Scientist: The target is a plasmid stabilization protein from Planctomycetota, and the binder is a nanobody.

Target sequence: MTYTVVWKPAAEDELARMWTDAADRAAVTAAANDIDRLLGSSPHDQGESRSGAVRVMFLHPLGVFFHTEDEDRIVSVLRVWRVT

Starting nanobody: QVKLEESGGGLVQAGRSLRLSCAASEHTFSSFIMGWFRQAPGKERESVAVISSGGSYISYADSVKGRFTISRDNAKKTLYLQMNSLKPEDTAVYYCAAISRRGLEGTSWGQGTQVTVSS

Predicted starting complex, target first:
Amino acid sequence: MTYTVVWKPAAEDELARMWTDAADRAAVTAAANDIDRLLGSSPHDQGESRSGAVRVMFLHPLGVFFHTEDEDRIVSVLRVWRVT
Amino acid sequence: QVKLEESGGGLVQAGRSLRLSCAASEHTFSSFIMGWFRQAPGKERESVAVISSGGSYISYADSVKGRFTISRDNAKKTLYLQMNSLKPEDTAVYYCAAISRRGLEGTSWGQGTQVTVSS
């Protein structure tokens, strides 16, 4: 069963900023793609509960906040940041 | 991989302008973070400008701020770089790059377009 992964505008902007600045740009790109793929296939296997329906997931060098709408099969990536 | 095709390069005199274009073959263009990178002979590829999928975040290398403008037309699936007040140090191969958040692999690169600025 697959989900549609939507990256919200704030997350898009944060990813673009990190991609611009990264000495490890390839690692940022690979992590973003892997996060998108994992959330599209098995979002409930990812991360841990943070607050309400929001979950946090880490995949070096990135962290994301996301939530899943099972009824619509949508996963929303709300924020993304670099994990040091 | 999304296919990217750069155009608009060439030989120009210092102080003149060029406009680079990057056409994408993918209908999901509006979901890509896009950028222009350049590589001069014997140097590492460097970021020139980056634009988010919606266009709300834009960044430039310090060496091109105020001279270059990145823009995108999502309806035409095209990325642009307007390069004004060109200098000999702008001479490089310019690459269009895209990152997709919809499960596409890695960063996609175009073939590059040569820009040569003569003094």

Colleague: Every structure and every effect on binding here comes from computation rather than measurement.

Scientist: Numbering sequentially along each chain, what does I33F do in the nanobody's CDR1?

Colleague: Predicted binding is reduced. Neither version has a reliable placement on the target, so contacts cannot tell us why. The starting nanobody remains the template, the best design so far and the basis for the next round.

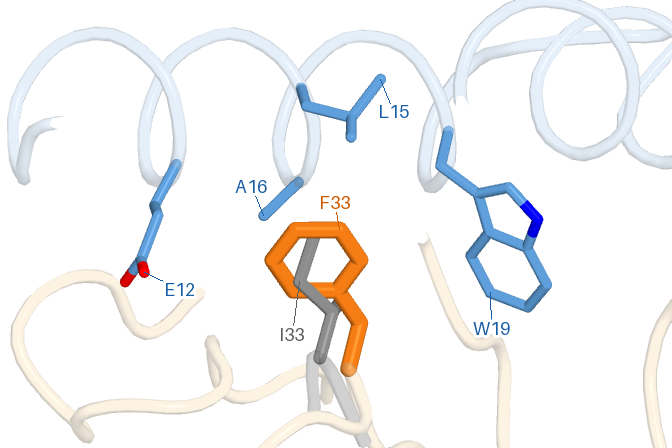
I33F near target Glu12, Leu15, Ala16 and Trp19, with the old side chain gray, the new one orange and target residues blue. The close-ups each come from a single predicted structure, whose polar contacts are dashed; the description keeps to bonds found in a majority of the models.

Scientist: What about V50F+S53W+Y57H+G103R, in CDR2 and CDR3?

Colleague: The combination is expected to hurt, and the template stays. The binding arrangement is still uncertain, and no single substitution can be blamed.

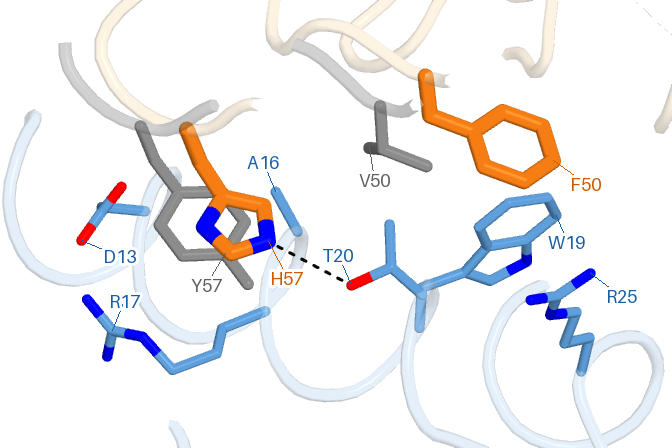
Y57H and V50F with target Asp13, Ala16, Arg17, Trp19, Thr20 and Arg25.

Scientist: And F32L+G103S, in CDR1 and CDR3?

Colleague: Predicted binding is improved, making this the template. The nanobody now takes a credible position on the target. Its Leu32 has no consistent partner, though, and its Ser103 only grazes target Asn33. These contacts do not explain the gain, and either substitution could be responsible.

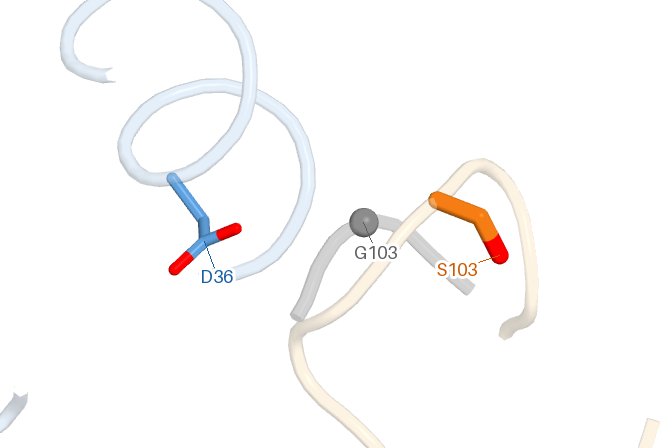
G103S with target Asp36.

Scientist: How does I99F in CDR3 fare?

Colleague: It is predicted to be highly advantageous and joins the template. Ile99 already rests against target Leu15, Trp19 and Thr29, and Phe99 keeps those partners. The larger, flat ring probably fills this mostly hydrophobic helical surface more completely. Nearby, binder Arg101 shifts its packing from target Leu15 to Ala32.

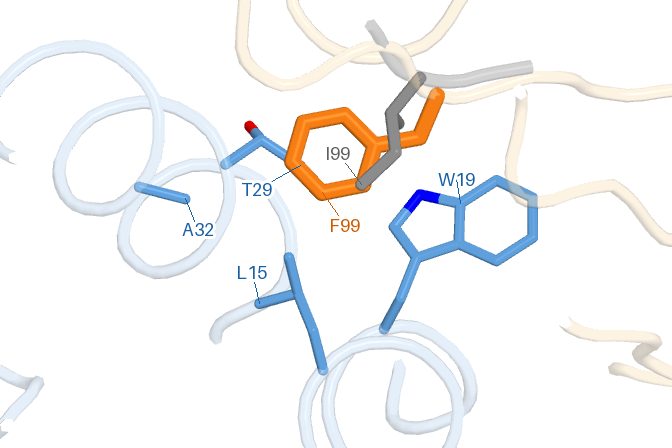
I99F with target Leu15, Trp19, Thr29 and Ala32.

Scientist: What happens with S103H, in the same loop?

Colleague: Predicted binding is essentially unchanged, so Ser103 stays. In the template it has a backbone hydrogen bond to target Asn33, whereas histidine only brushes that residue. The bond appears to contribute little.

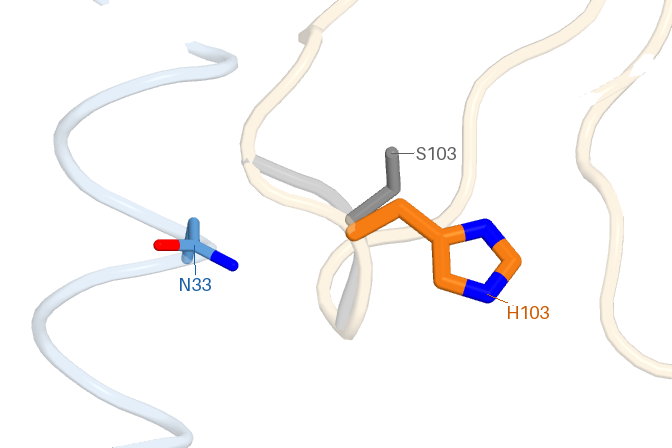
S103H with target Asn33.

Scientist: And F99E?

Colleague: That is predicted to be severely damaging, and Phe99 is retained. Glutamate still lies against target Trp19 and Thr29, even hydrogen bonding to the threonine, but it loses Leu15. Partly burying a charge means stripping water from it, and the new bond probably cannot repay both that cost and the lost ring.

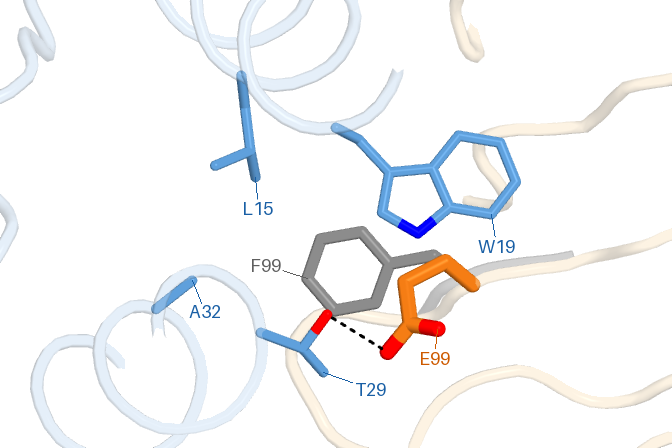
F99E with target Leu15, Trp19, Thr29 and Ala32.

Scientist: What comes of G35R+Y57P+F99P+R101Y, spread over all three loops?

Colleague: Predicted binding is sharply reduced, so the template stands. In it, binder Gly35 skims target Trp19, Tyr57 covers target Asp13, Ala16 and Arg17, and Phe99 occupies the hydrophobic patch. Binder Arg101 forms salt bridges with target Glu12 and Asp36. The variant has no dependable placement at all. Lost rings, lost charge pairing or backbone strain from the prolines could each contribute.

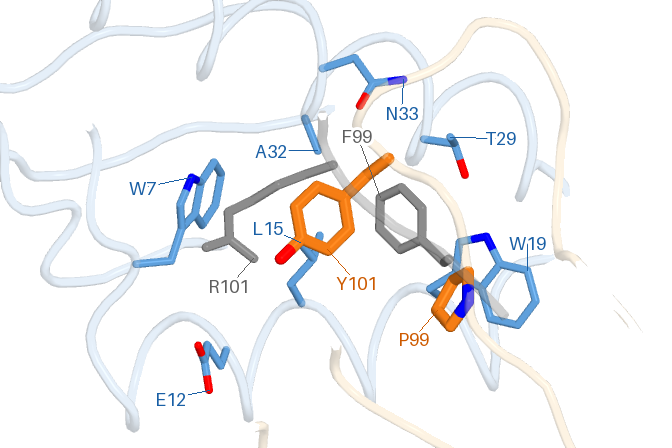
R101Y and F99P with target Trp7, Glu12, Leu15, Trp19, Thr29, Ala32 and Asn33.

Scientist: How about S56R+F99I+R101Y+R102H, in CDR2 and CDR3?

Colleague: The set is predicted to be strongly deleterious and is dropped. Binder Tyr101 meets target Trp7 and hydrogen bonds to Glu12, but cannot replace the arginine's salt bridges. Binder His102 loses Arg102's salt bridge to target Asp36 and its hydrogen bond to the Val5 backbone. F99I also undoes the earlier gain. Binder Arg56 does trade a hydrogen bond for a salt bridge with target Asp13, but the CDR3 losses seem to outweigh any benefit.

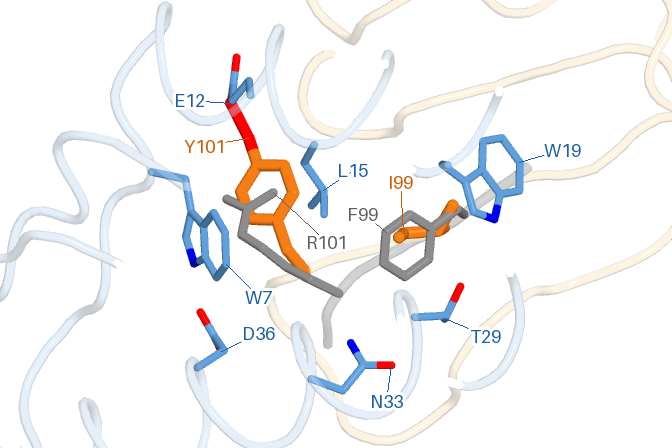
R101Y and F99I with target Trp7, Glu12, Leu15, Trp19, Thr29, Asn33 and Asp36.

Scientist: Back in CDR1, what does I33K do?

Colleague: It is expected to hurt badly, so Ile33 stays. Isoleucine nestles against target Leu15, Ala16 and Trp19, while the lysine variant cannot be placed reliably. A charge probably suits that nonpolar surface poorly. Phenylalanine also fares worse here, albeit in the starting nanobody, so shape may matter alongside hydrophobicity.

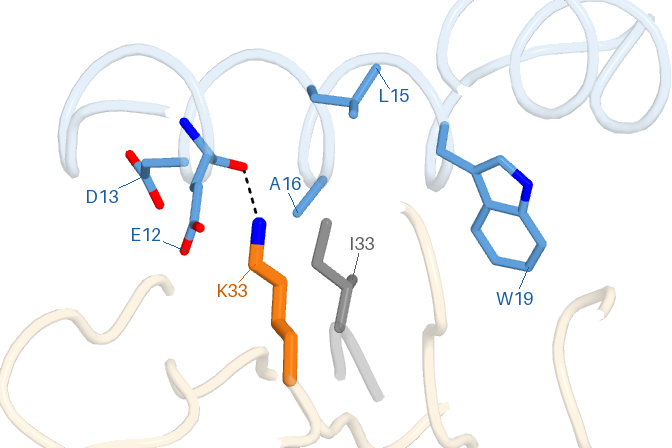
I33K with target Glu12, Asp13, Leu15, Ala16 and Trp19.

Scientist: And S56T in CDR2?

Colleague: It is predicted to be neutral, and the template keeps serine. Both side chains offer a hydroxyl and both hydrogen bond to target Asp13, which plausibly explains the tie. Binder Arg101 moves its packing from target Ala32 to Leu15, with no evident consequence.

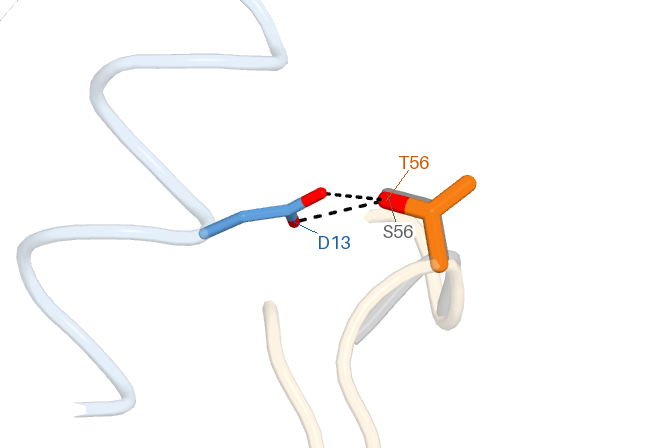
S56T with target Asp13.

Scientist: What about L104I+G106R in CDR3?

Colleague: Predicted binding is reduced, and neither is kept. Binder position 104 loses a glancing contact with target Asn33, while position 106 stays at the fringe of target Thr29. Such small differences leave the result unexplained, though replacing a flexible glycine might constrain the loop.

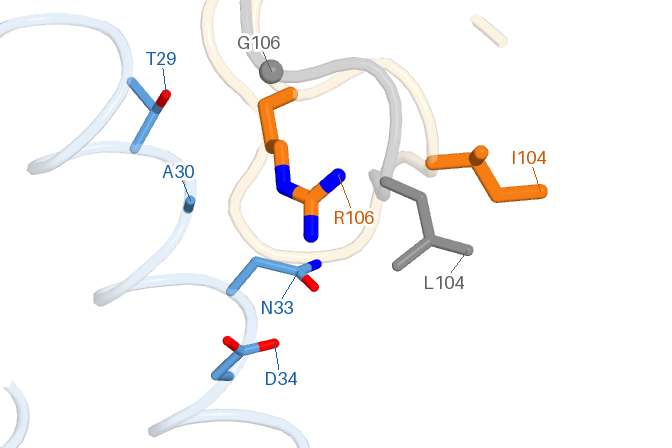
G106R and L104I with target Thr29, Ala30, Asn33 and Asp34.

Scientist: How does the round with Y57W+A98W+R101N+L104H, in CDR2 and CDR3, turn out?

Colleague: It is predicted to be very damaging, leaving the template as it is. Binder Trp57 keeps the tyrosine's partners, Trp98 finds no lasting contact, and His104 leans on target Arg37. Binder Asn101 touches target Trp7 and Leu15 but loses the salt bridges to Glu12 and Asp36. Its neighbours are affected too: Arg102 gives up its salt bridge to target Asp36, and Ser103 its backbone bond to target Asn33. Disruption of this polar network is a likely cause, although R101N is not tested alone.

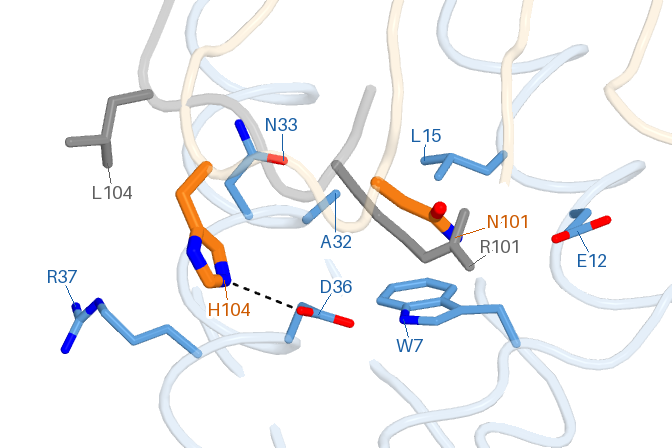
R101N and L104H with target Trp7, Glu12, Leu15, Ala32, Asn33, Asp36 and Arg37.

Scientist: And Y57N+S59Q+A97P+R102P, in the same two loops?

Colleague: Predicted binding is greatly reduced, and the set is discarded. In the template, binder Tyr57 lies along a target helix, Ser59 just reaches target Thr20, Ala97 sits against target Trp19, and Arg102 links target Val5 and Asp36. The variant's position is too uncertain to assign contacts. The prolines may distort CDR3, but that cannot be separated from the loss of the original side chains.

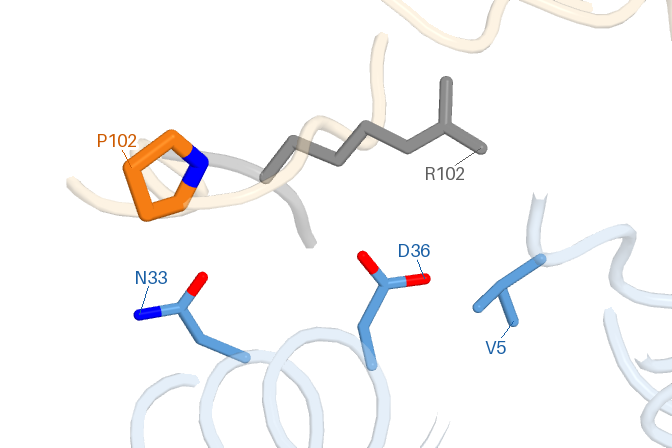
R102P with target Val5, Asn33 and Asp36.

Scientist: What is the effect of T28S+S56T+L104K+T107D, across all three loops?

Colleague: Together they are expected to hurt, so the template holds. Binder position 28 still has no regular partner, Thr56 keeps the bond to target Asp13, and Lys104 skirts target Asn33 and Arg37. Binder Asp107 preserves the threonine's packing and hydrogen bond with target Trp19 and adds both with Thr29. The contacts look richer, so they do not account for the decline. One possibility is the cost of partly burying the aspartate's charge.

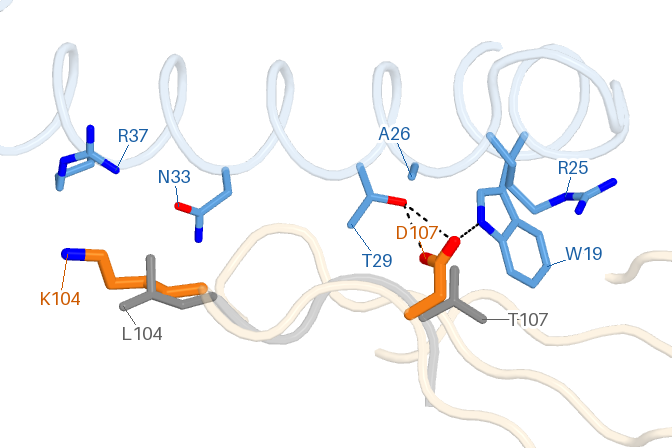
T107D and L104K with target Trp19, Arg25, Ala26, Thr29, Asn33 and Arg37.

Scientist: What does T107S do by itself in CDR3?

Colleague: It is predicted to be deleterious, and Thr107 remains. Serine keeps the hydrogen bond to target Trp19 but no longer packs against it. Threonine's methyl group therefore seems useful, and a new contact between binder Phe99 and target Ala32 apparently fails to compensate.

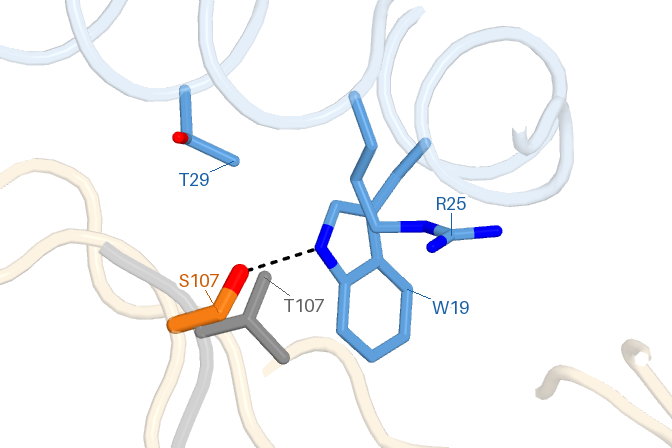
T107S with target Trp19, Arg25 and Thr29.

Scientist: And M34L+S56T+S100F+L104P, again across the three loops?

Colleague: This combination is predicted to be beneficial and becomes the template. Direct contacts change little: binder Leu34 still only grazes target Trp19, Thr56 bonds to target Asp13, Phe100 has no stable target partner, and Pro104 brushes target Asn33 and now Arg37. Elsewhere, binder Phe99 takes over target Ala32 from binder Arg101, and binder Arg102 gains a backbone hydrogen bond to target Asn33. Both new contacts also appear in the round containing T107D, so they are not a sufficient explanation. Proline might steady the loop, but no substitution can take the credit, and S56T alone is predicted to be neutral.

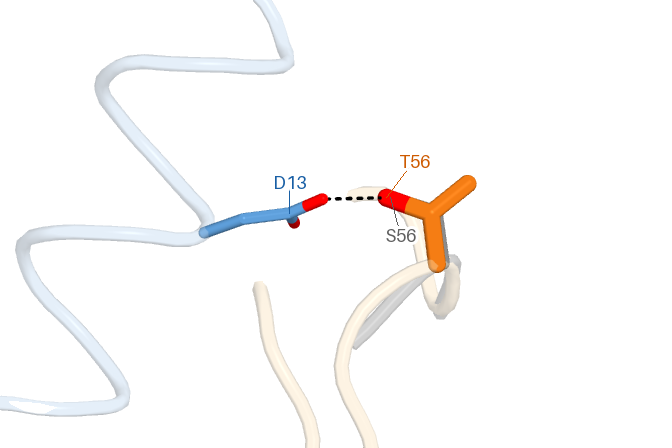
S56T with target Asp13.

Scientist: Which design is best overall?

Colleague: That template, carrying F32L+M34L+S56T+I99F+S100F+G103S+L104P. Its predicted binding is greatly improved over the start, and its interface is modelled with confidence.

Final nanobody: QVKLEESGGGLVQAGRSLRLSCAASEHTFSSLILGWFRQAPGKERESVAVISSGGTYISYADSVKGRFTISRDNAKKTLYLQMNSLKPEDTAVYYCAAFFRRSPEGTSWGQGTQVTVSS

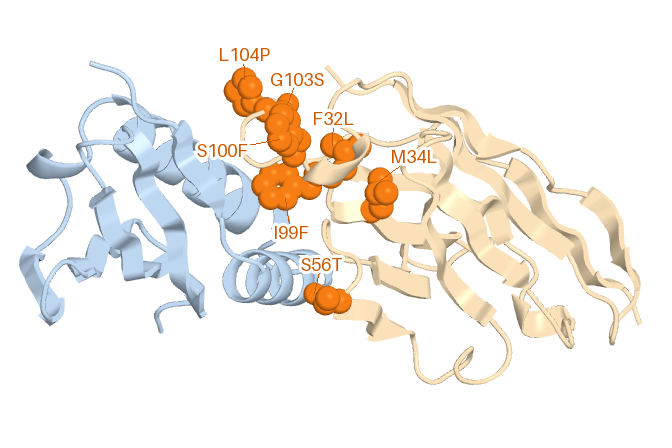
The whole final complex, with the target pale blue, the binder pale orange and side chains that differ from the start as orange spheres.

Scientist: So what does this target want from a binder?

Colleague: The predictions favor nonpolar cover around target Leu15 and Trp19. On the binder, that means an aromatic Phe99, a branched Ile33, and Thr107 with both its hydroxyl and its methyl, each supported by single substitutions. Binder Ala97, Val50 and framework Phe37 also surround that tryptophan.

They also favor arginines at binder positions 101 and 102, the first pairing with target Glu12 and Asp36, the second with Asp36 and the Val5 backbone, although that evidence comes from combined substitutions. In CDR2, binder Ser52 and either serine or threonine at 56 hydrogen bond to target Asp13, while the ring of binder Tyr57 lies over the same helix.

The predictions argue against lysine at binder position 33, glutamate at 99, trimming Thr107 to serine, and combinations that remove the CDR3 arginines or put proline at the main contact positions.